# Side-chain swaps in a minibinder against YxlF

Target, the putative ABC transporter ATP-binding protein YxlF from Lachnospiraceae: MGAIIETPSIYLDMTAEENLKIQYRILGLPSYDGLNDILKITGLEHTGKKKVKNFSLGMRQRLGIAAALAGDPDFLILDEPVNGLDPQGIIEIRELILRLNRKHQITFLISSHILDELSRLATHYGFIDNGQLVKEISQEELDAICGKCLRLEVTNVQNLALVLDRMKIDYNIISEQTADIFAKPSISELTLALLEEDCEIISMQERNESLESYYVSLIGGVKYE

Starting minibinder, 63 residues: MSFKEAARILIERLKEGPGIIFAFVKDEEEVEELRKALEEVAKEMGEKITFVVFSEEERRRRQ

A model of the two together, with the target as the first chain:
């Protein structure tokens, strides 16, 4: 099996169908079988005589994926697939990727400098800084880190830790009086347990850790002396 | 490690089964560097991989 590296061209003065026919011809395919199915799955079957120059950016990006499907690929690498898209365009690309992955068994590698809703569909993540893969993590592992947390300020973080260990609640100590806990316990139960250890809650705030914040922490590090 | 070593790890992960792998880099320049490395590694490994490029420079060229 030889390597075939393909980056399909898109012709702005042509229709979606004409672009796909050109791609079929470039690939040497003997017929246009499957072309209409590609238009359908990419949501372009109703574009008719509309020239690609009059497509939205999202439509052009879906056409790029459509052209790639002509070769019946097992693997697609998408380079910046949501850059410049509005929220609706991002949703449409996300749903297309999911359909192709689930129903056509296409495996994707998506590269981007933008962490957004598209990144949330991934099963695996690679975070790269200056050519170094600084972190490789599964979706499940990342959800444990970036899930909802409760930031607590307390009178004694060491006594908080004792209570949290006893309650089997995961946490991260931020400072001498501050911790993040990664659970949503009964607040009354937590408060009573802390009082038994001479610990009081000063403040409490729900937080959502973003993928962007996580990435910044990986490359910048926390530098406190 | 280099972009080429990162690309090798990512392509090996890609081959482990049907999935969706997200590779995050800090800016558009690094996206381009990663893309070039992925193309090189895919060729070396003999993998049939199709690239769809959506970078701003590529978009302008296609308009």

The site centres on the target's strands. Binder residues 19–25 pair with target segments 108–112 and 123–128, while binder residues 49–54 run alongside target residues 75–79. Two binder helices cover neighbouring side chains. All structures and binding effects are computed with a model rather than measured.

Each candidate is compared with the current lead, initially the starting design. Swaps always refer to the binder.

## 1. I21W + E56H

Binder Ile21, in the first strand, rests on target Leu109; helical Glu56 has no stable partner. The modelled interface holds level. Trp21 keeps the backbone pairing and reaches target His124, while His56 grazes target Asn83, suggesting that extra bulk fits without helping.

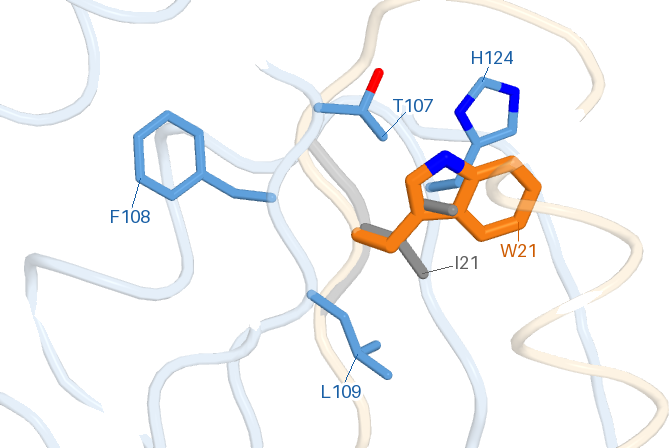
I21W beside target Leu109 and His124, with the old side chain gray, the new one orange and target residues blue. Dashes in these pictures mark polar contacts in a single prediction; the text counts only contacts that most of the models share.

## 2. E28G + G46H

In the second helix, binder Glu28 touches target His113 and hydrogen-bonds to Asn83, near the like-charged Glu80. Binder loop residue Gly46 skims the target's N-terminus. The prediction is essentially unchanged. Both replacements make only faint contact; relief of repulsion may offset the lost bond.

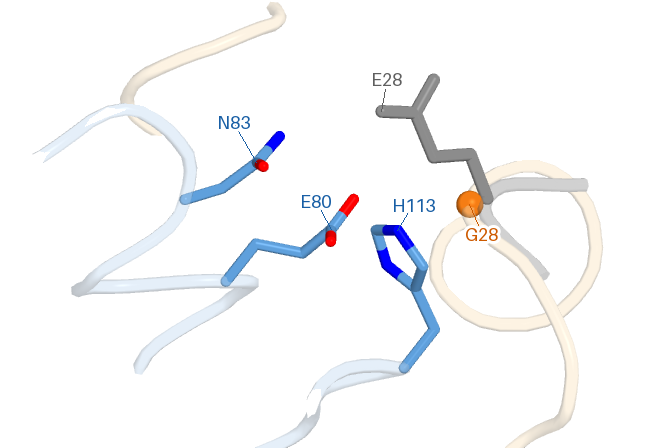
E28G with target Glu80, Asn83 and His113.

## 3. D27S + G46Q

Binder loop residues Asp27 and Gly46 brush target His113 and the target's N-terminus, respectively. This candidate ties with the current lead in the prediction. Ser27 and Gln46 remain peripheral, which probably explains the tolerance.

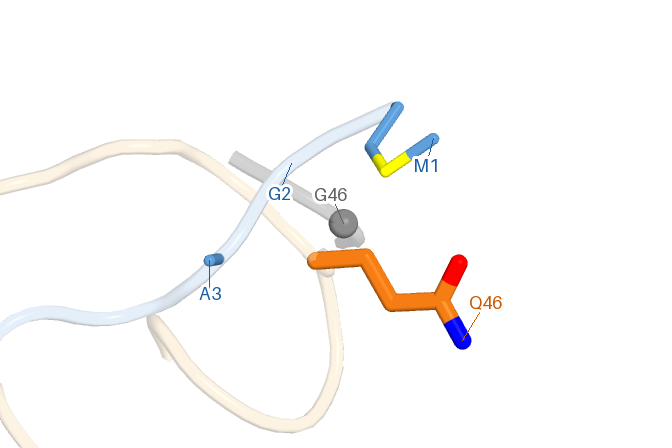
G46Q near target Met1, Gly2 and Ala3.

## 4. A6V + T50V

Binder Ala6, in the first helix, grazes target Ile128 and Leu133. Second-strand Thr50 contacts target Ala68 and Leu76 and hydrogen-bonds to Glu6. The modelled interface stays comparable. Val6 packs more fully, and Val50 trades the bond for contact with target Ile5 and Pro73, so gains and losses may cancel.

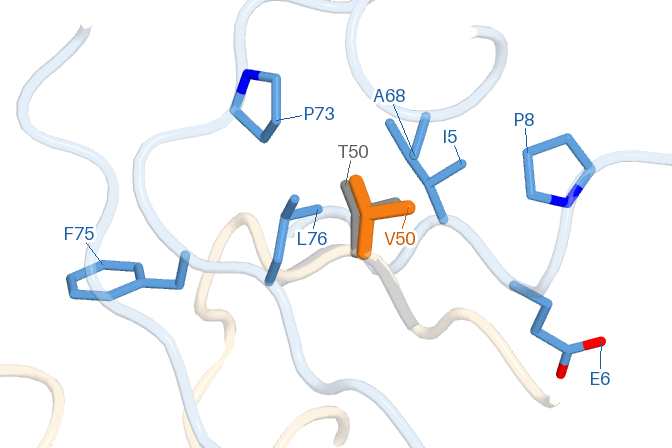
T50V among target Glu6, Ala68, Pro73 and Leu76.

## 5. G19D + E30I

The backbone of binder loop residue Gly19 bonds to target Asn101 and Phe108; helical Glu30 bonds to the target's Asn130 backbone. The modelled interface deteriorates sharply. Asp19 gains a bond to target Thr123 but loses Asn101, and Ile30 finds no lasting partner. Either lost bond could contribute.

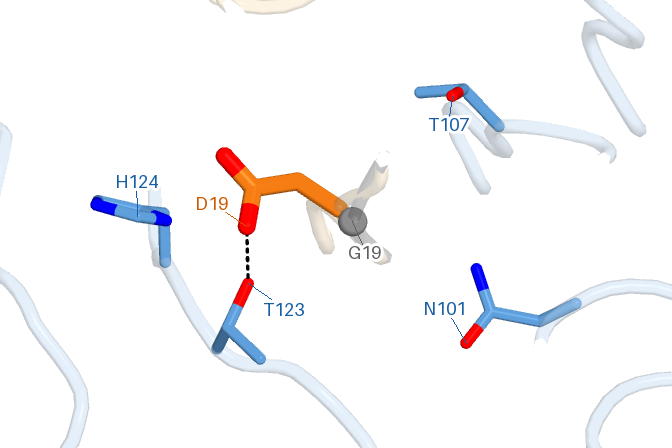
G19D with target Asn101, Thr107 and Thr123.

## 6. M1W + F51S

The binder's terminal Met1 lies against target Gln132, and second-strand Phe51 covers target Ile5 and Ile77. The candidate comes out behind in the prediction. Both replacements make only glancing contact, and backbone pairing with target Glu6 disappears. Serine is probably too small and polar for this hydrophobic patch.

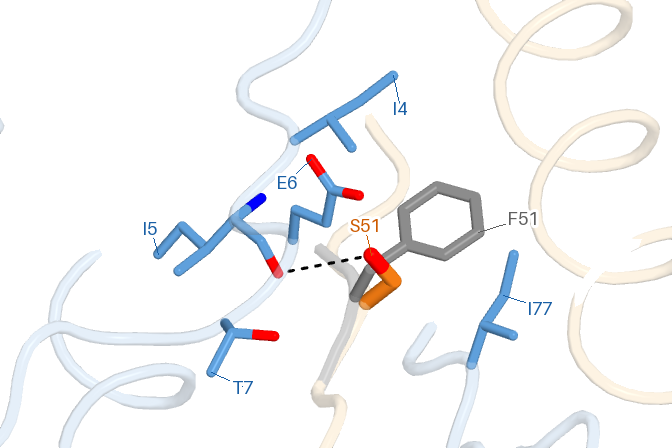
F51S near target Ile5, Glu6 and Ile77.

## 7. G17S + A23L + R62Y

Binder loop residue Gly17 bonds to target Thr107, first-strand Ala23 sits against target Ser111, and third-helix Arg62 skims target Thr7 and Pro8. In the prediction, this candidate falls far behind. Ser17 loses the bond and Tyr62 stays marginal. Leu23 adds target Leu109, Gly126 and Ile128, possibly crowding the paired strands.

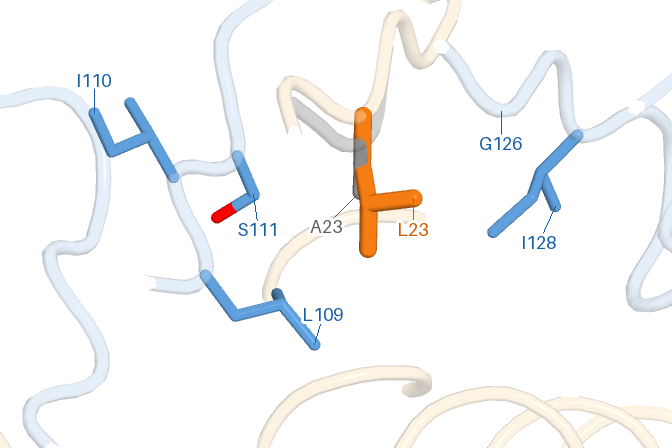
A23L among target Leu109, Ser111, Gly126 and Ile128.

## 8. G19Y + G46I + R62I

Binder Gly19 bonds to target Asn101 and Phe108, whereas Gly46 and Arg62 lie at the fringe. The modelled interface deteriorates markedly. Tyr19 keeps its bonds and adds target Thr107 and His124, although binder Gly17 releases Thr107. Ile46 meets target Met1; Ile62 grazes target Leu12. Both Gly19 replacements accompany large setbacks, hinting that the loop needs glycine, though neither is tested alone.

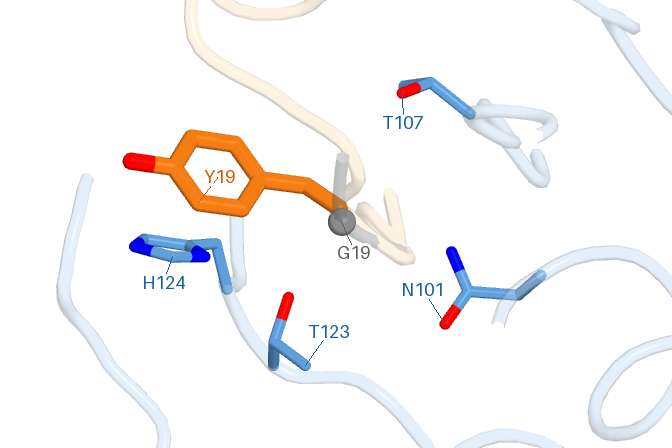
G19Y with target Asn101, Thr107 and His124.

## 9. M1G + P18G

Binder Met1 contacts target Gln132, and loop residue Pro18 lightly touches target Asn101, Gln105 and Thr107. The modelled interface improves, making this the current lead. Gly18 takes over the Thr107 bond from binder Gly17. Gly1 makes little contact, but binder Ser2 now pairs with target Gly131. Added flexibility may let both segments settle.

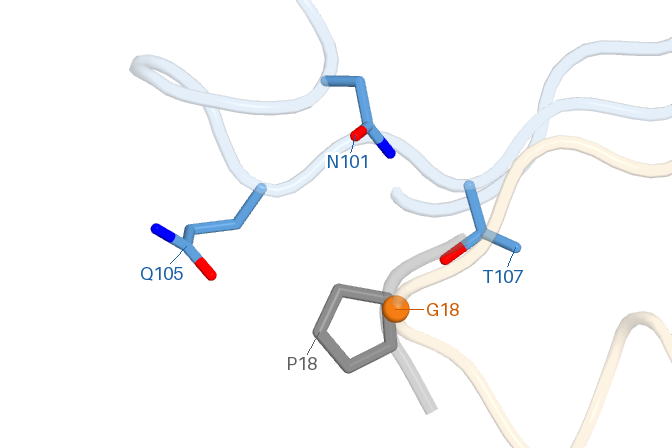
P18G beside target Asn101, Gln105 and Thr107.

## 10. I9N + I20L + L38F

The binder's helical Ile9 rests on target Leu133, and helical Leu38 on target Ile77 and Leu109. First-strand Ile20 nestles among target Asn101, Phe108, Leu121 and Ala122. The candidate comes out well behind in the prediction. Phe38 keeps its partners, but Asn9 nearly lets go and Leu20 loses Leu121 and Ala122. Reduced hydrophobic burial is a plausible cause.

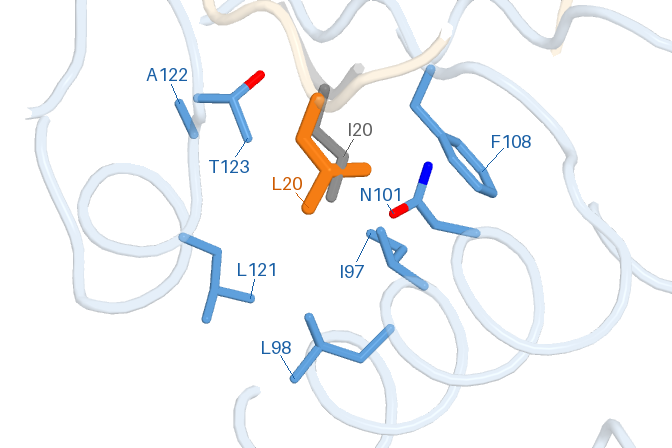
I20L with target Phe108, Leu121 and Ala122.

## 11. L14Y + G18P + T50I

Binder Leu14, in the first helix, contacts target Phe75, Ile77 and residues 107–109. Gly18 bonds to target Thr107, and Thr50 touches target Pro8, Ala68 and Leu76. Here the modelled interface deteriorates. Tyr14 turns toward target His124 and Glu136, Pro18 forfeits the bond, and Ile50 loses its strand pairing. The larger residues seem to fit poorly.

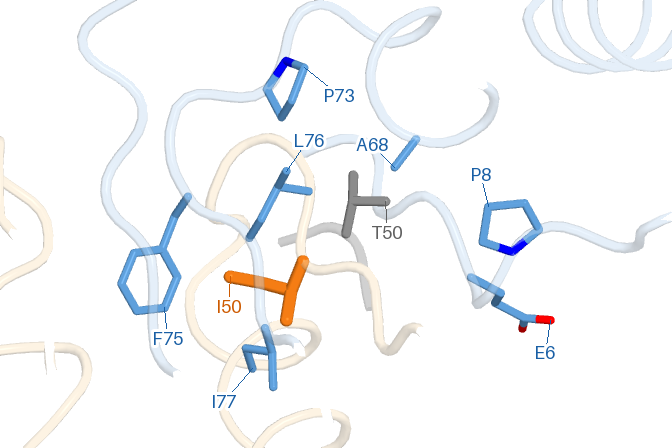
T50I near target Ala68, Phe75, Leu76 and Ile77.

## 12. R13E + F54Y + E58K

The binder's helical Arg13 forms a salt bridge with target Glu136, loop residue Phe54 packs among target Gln61, Ile65, Leu78, Glu80 and Pro81, and helical Glu58 lacks a regular partner. The prediction places this candidate behind. Glu13 faces a like charge and Tyr54 largely disengages, apparently outweighing the new salt bridge from Lys58 to target Glu80.

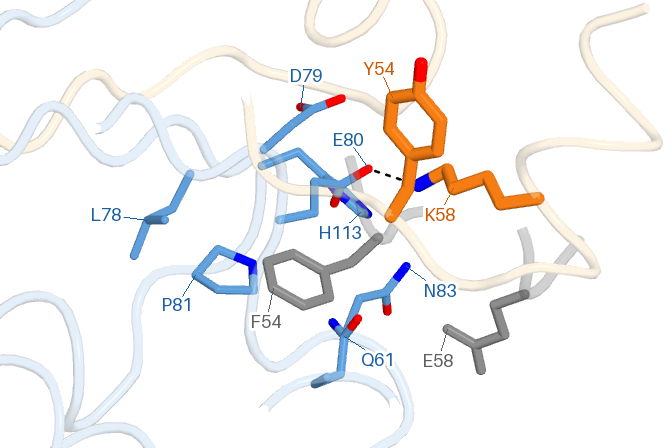
F54Y + E58K with target Gln61, Asp79, Glu80 and Pro81.

## 13. L14I + I20V + E47D

Binder Leu14 and Ile20 both contact target Phe108, while loop residue Glu47 brushes target Ile4. Despite the conservative swaps, the modelled interface deteriorates. Ile14 loses target Ile77 and Phe108, Val20 keeps its partners and adds target Ile97, and Asp47 stays marginal. Side-chain shape at position 14 may matter, though the contacts do not settle the cause.

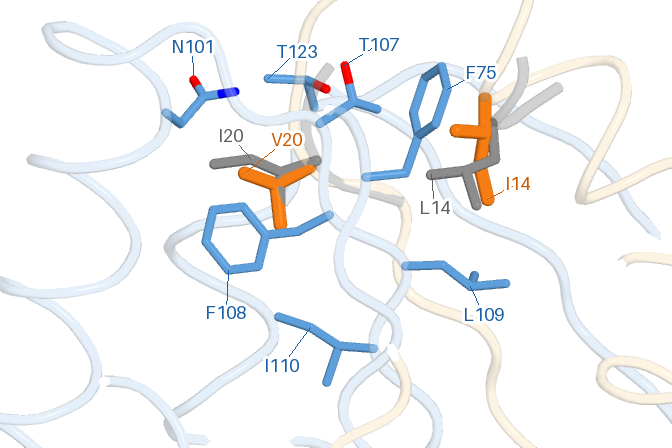
I20V + L14I around target Phe75, Phe108 and Leu109.

## 14. D27N + T50A + V53S

Binder Asp27 skims target His113. In the second strand, Thr50 touches target Pro8, Ala68 and Leu76, and Val53 lies against target Asp79. The candidate comes out ahead in the prediction and becomes the current lead. Asn27 remains peripheral, Ala50 packs against target Ala68 and Pro73 and pairs with Phe75, and Ser53 hydrogen-bonds to target Asp79 and Thr7. A closer strand fit and a polar partner for the carboxylate could both help.

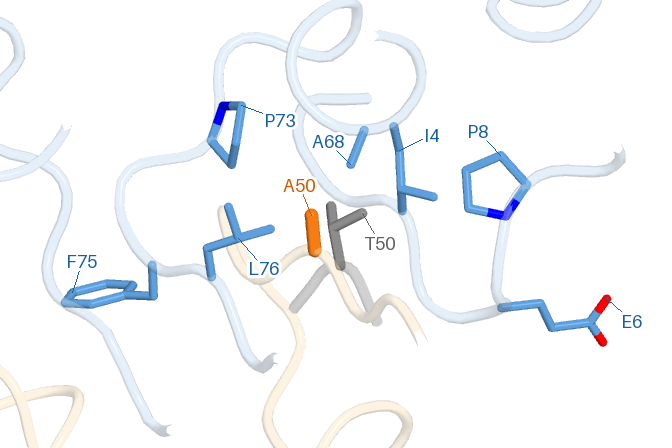
T50A among target Ala68, Pro73 and Phe75.

## 15. G18L + F24L + V25Y

Binder Gly18 bonds to target Thr107. First-strand Phe24 contacts target residues 113–115, Phe127 and Tyr215, and adjacent Val25 touches target His113 and Ile128. The modelled interface deteriorates. Leu18 shifts to target Thr123 and His124, Leu24 keeps its partners, and Tyr25 adds a bond to target Glu80. Binder Gly19 releases target Asn101, so loop displacement may be responsible.

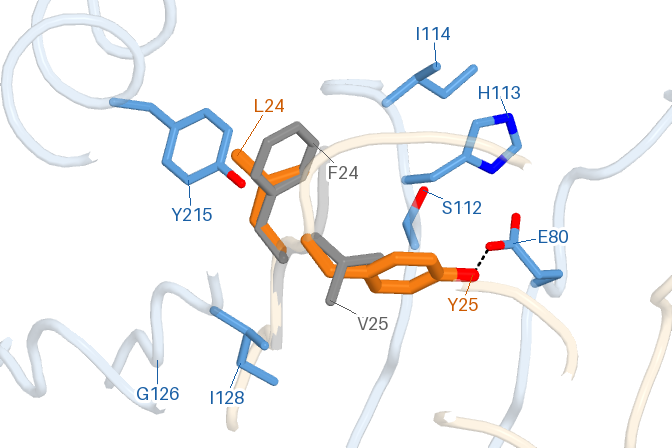
F24L + V25Y with target Glu80, His113, Ile128 and Tyr215.

## Final design and target preferences

The best design is candidate 14, carrying M1G + P18G + D27N + T50A + V53S. Its predicted interface is confident and improves on the start.

Final sequence: GSFKEAARILIERLKEGGGIIFAFVKNEEEVEELRKALEEVAKEMGEKIAFVSFSEEERRRRQ

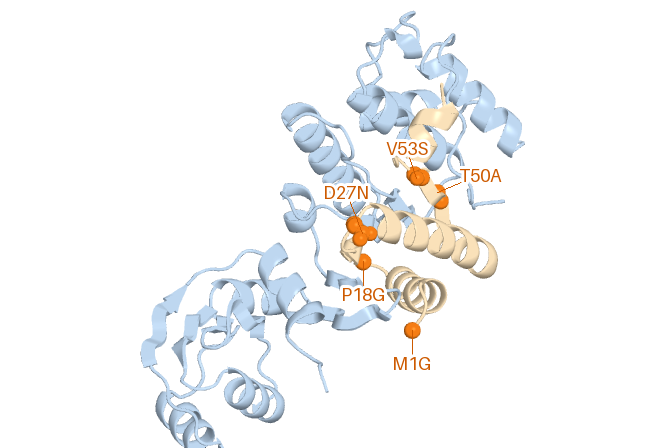
The final complex, with the target pale blue, the binder pale orange and side chains differing from the start as orange spheres.

Because swaps come in groups, individual preferences are inferred. The predictions favor two backbone-paired binder strands supported by well-fitted hydrophobic residues: Leu14 and Ile20 around target Phe108, Phe22 and Phe24 near target Leu115, Phe51 on target Ile77, and Phe54 against target Ile65 and Pro81.

They also favor glycine at binder positions 18 and 19, alanine at 23 and 50, serine at 53 facing target Asp79, and arginine at 13 facing target Glu136. They disfavor bulk in the glycine loop, polar replacements at hydrophobic contacts, and even modest reshaping of binder Leu14 or Ile20.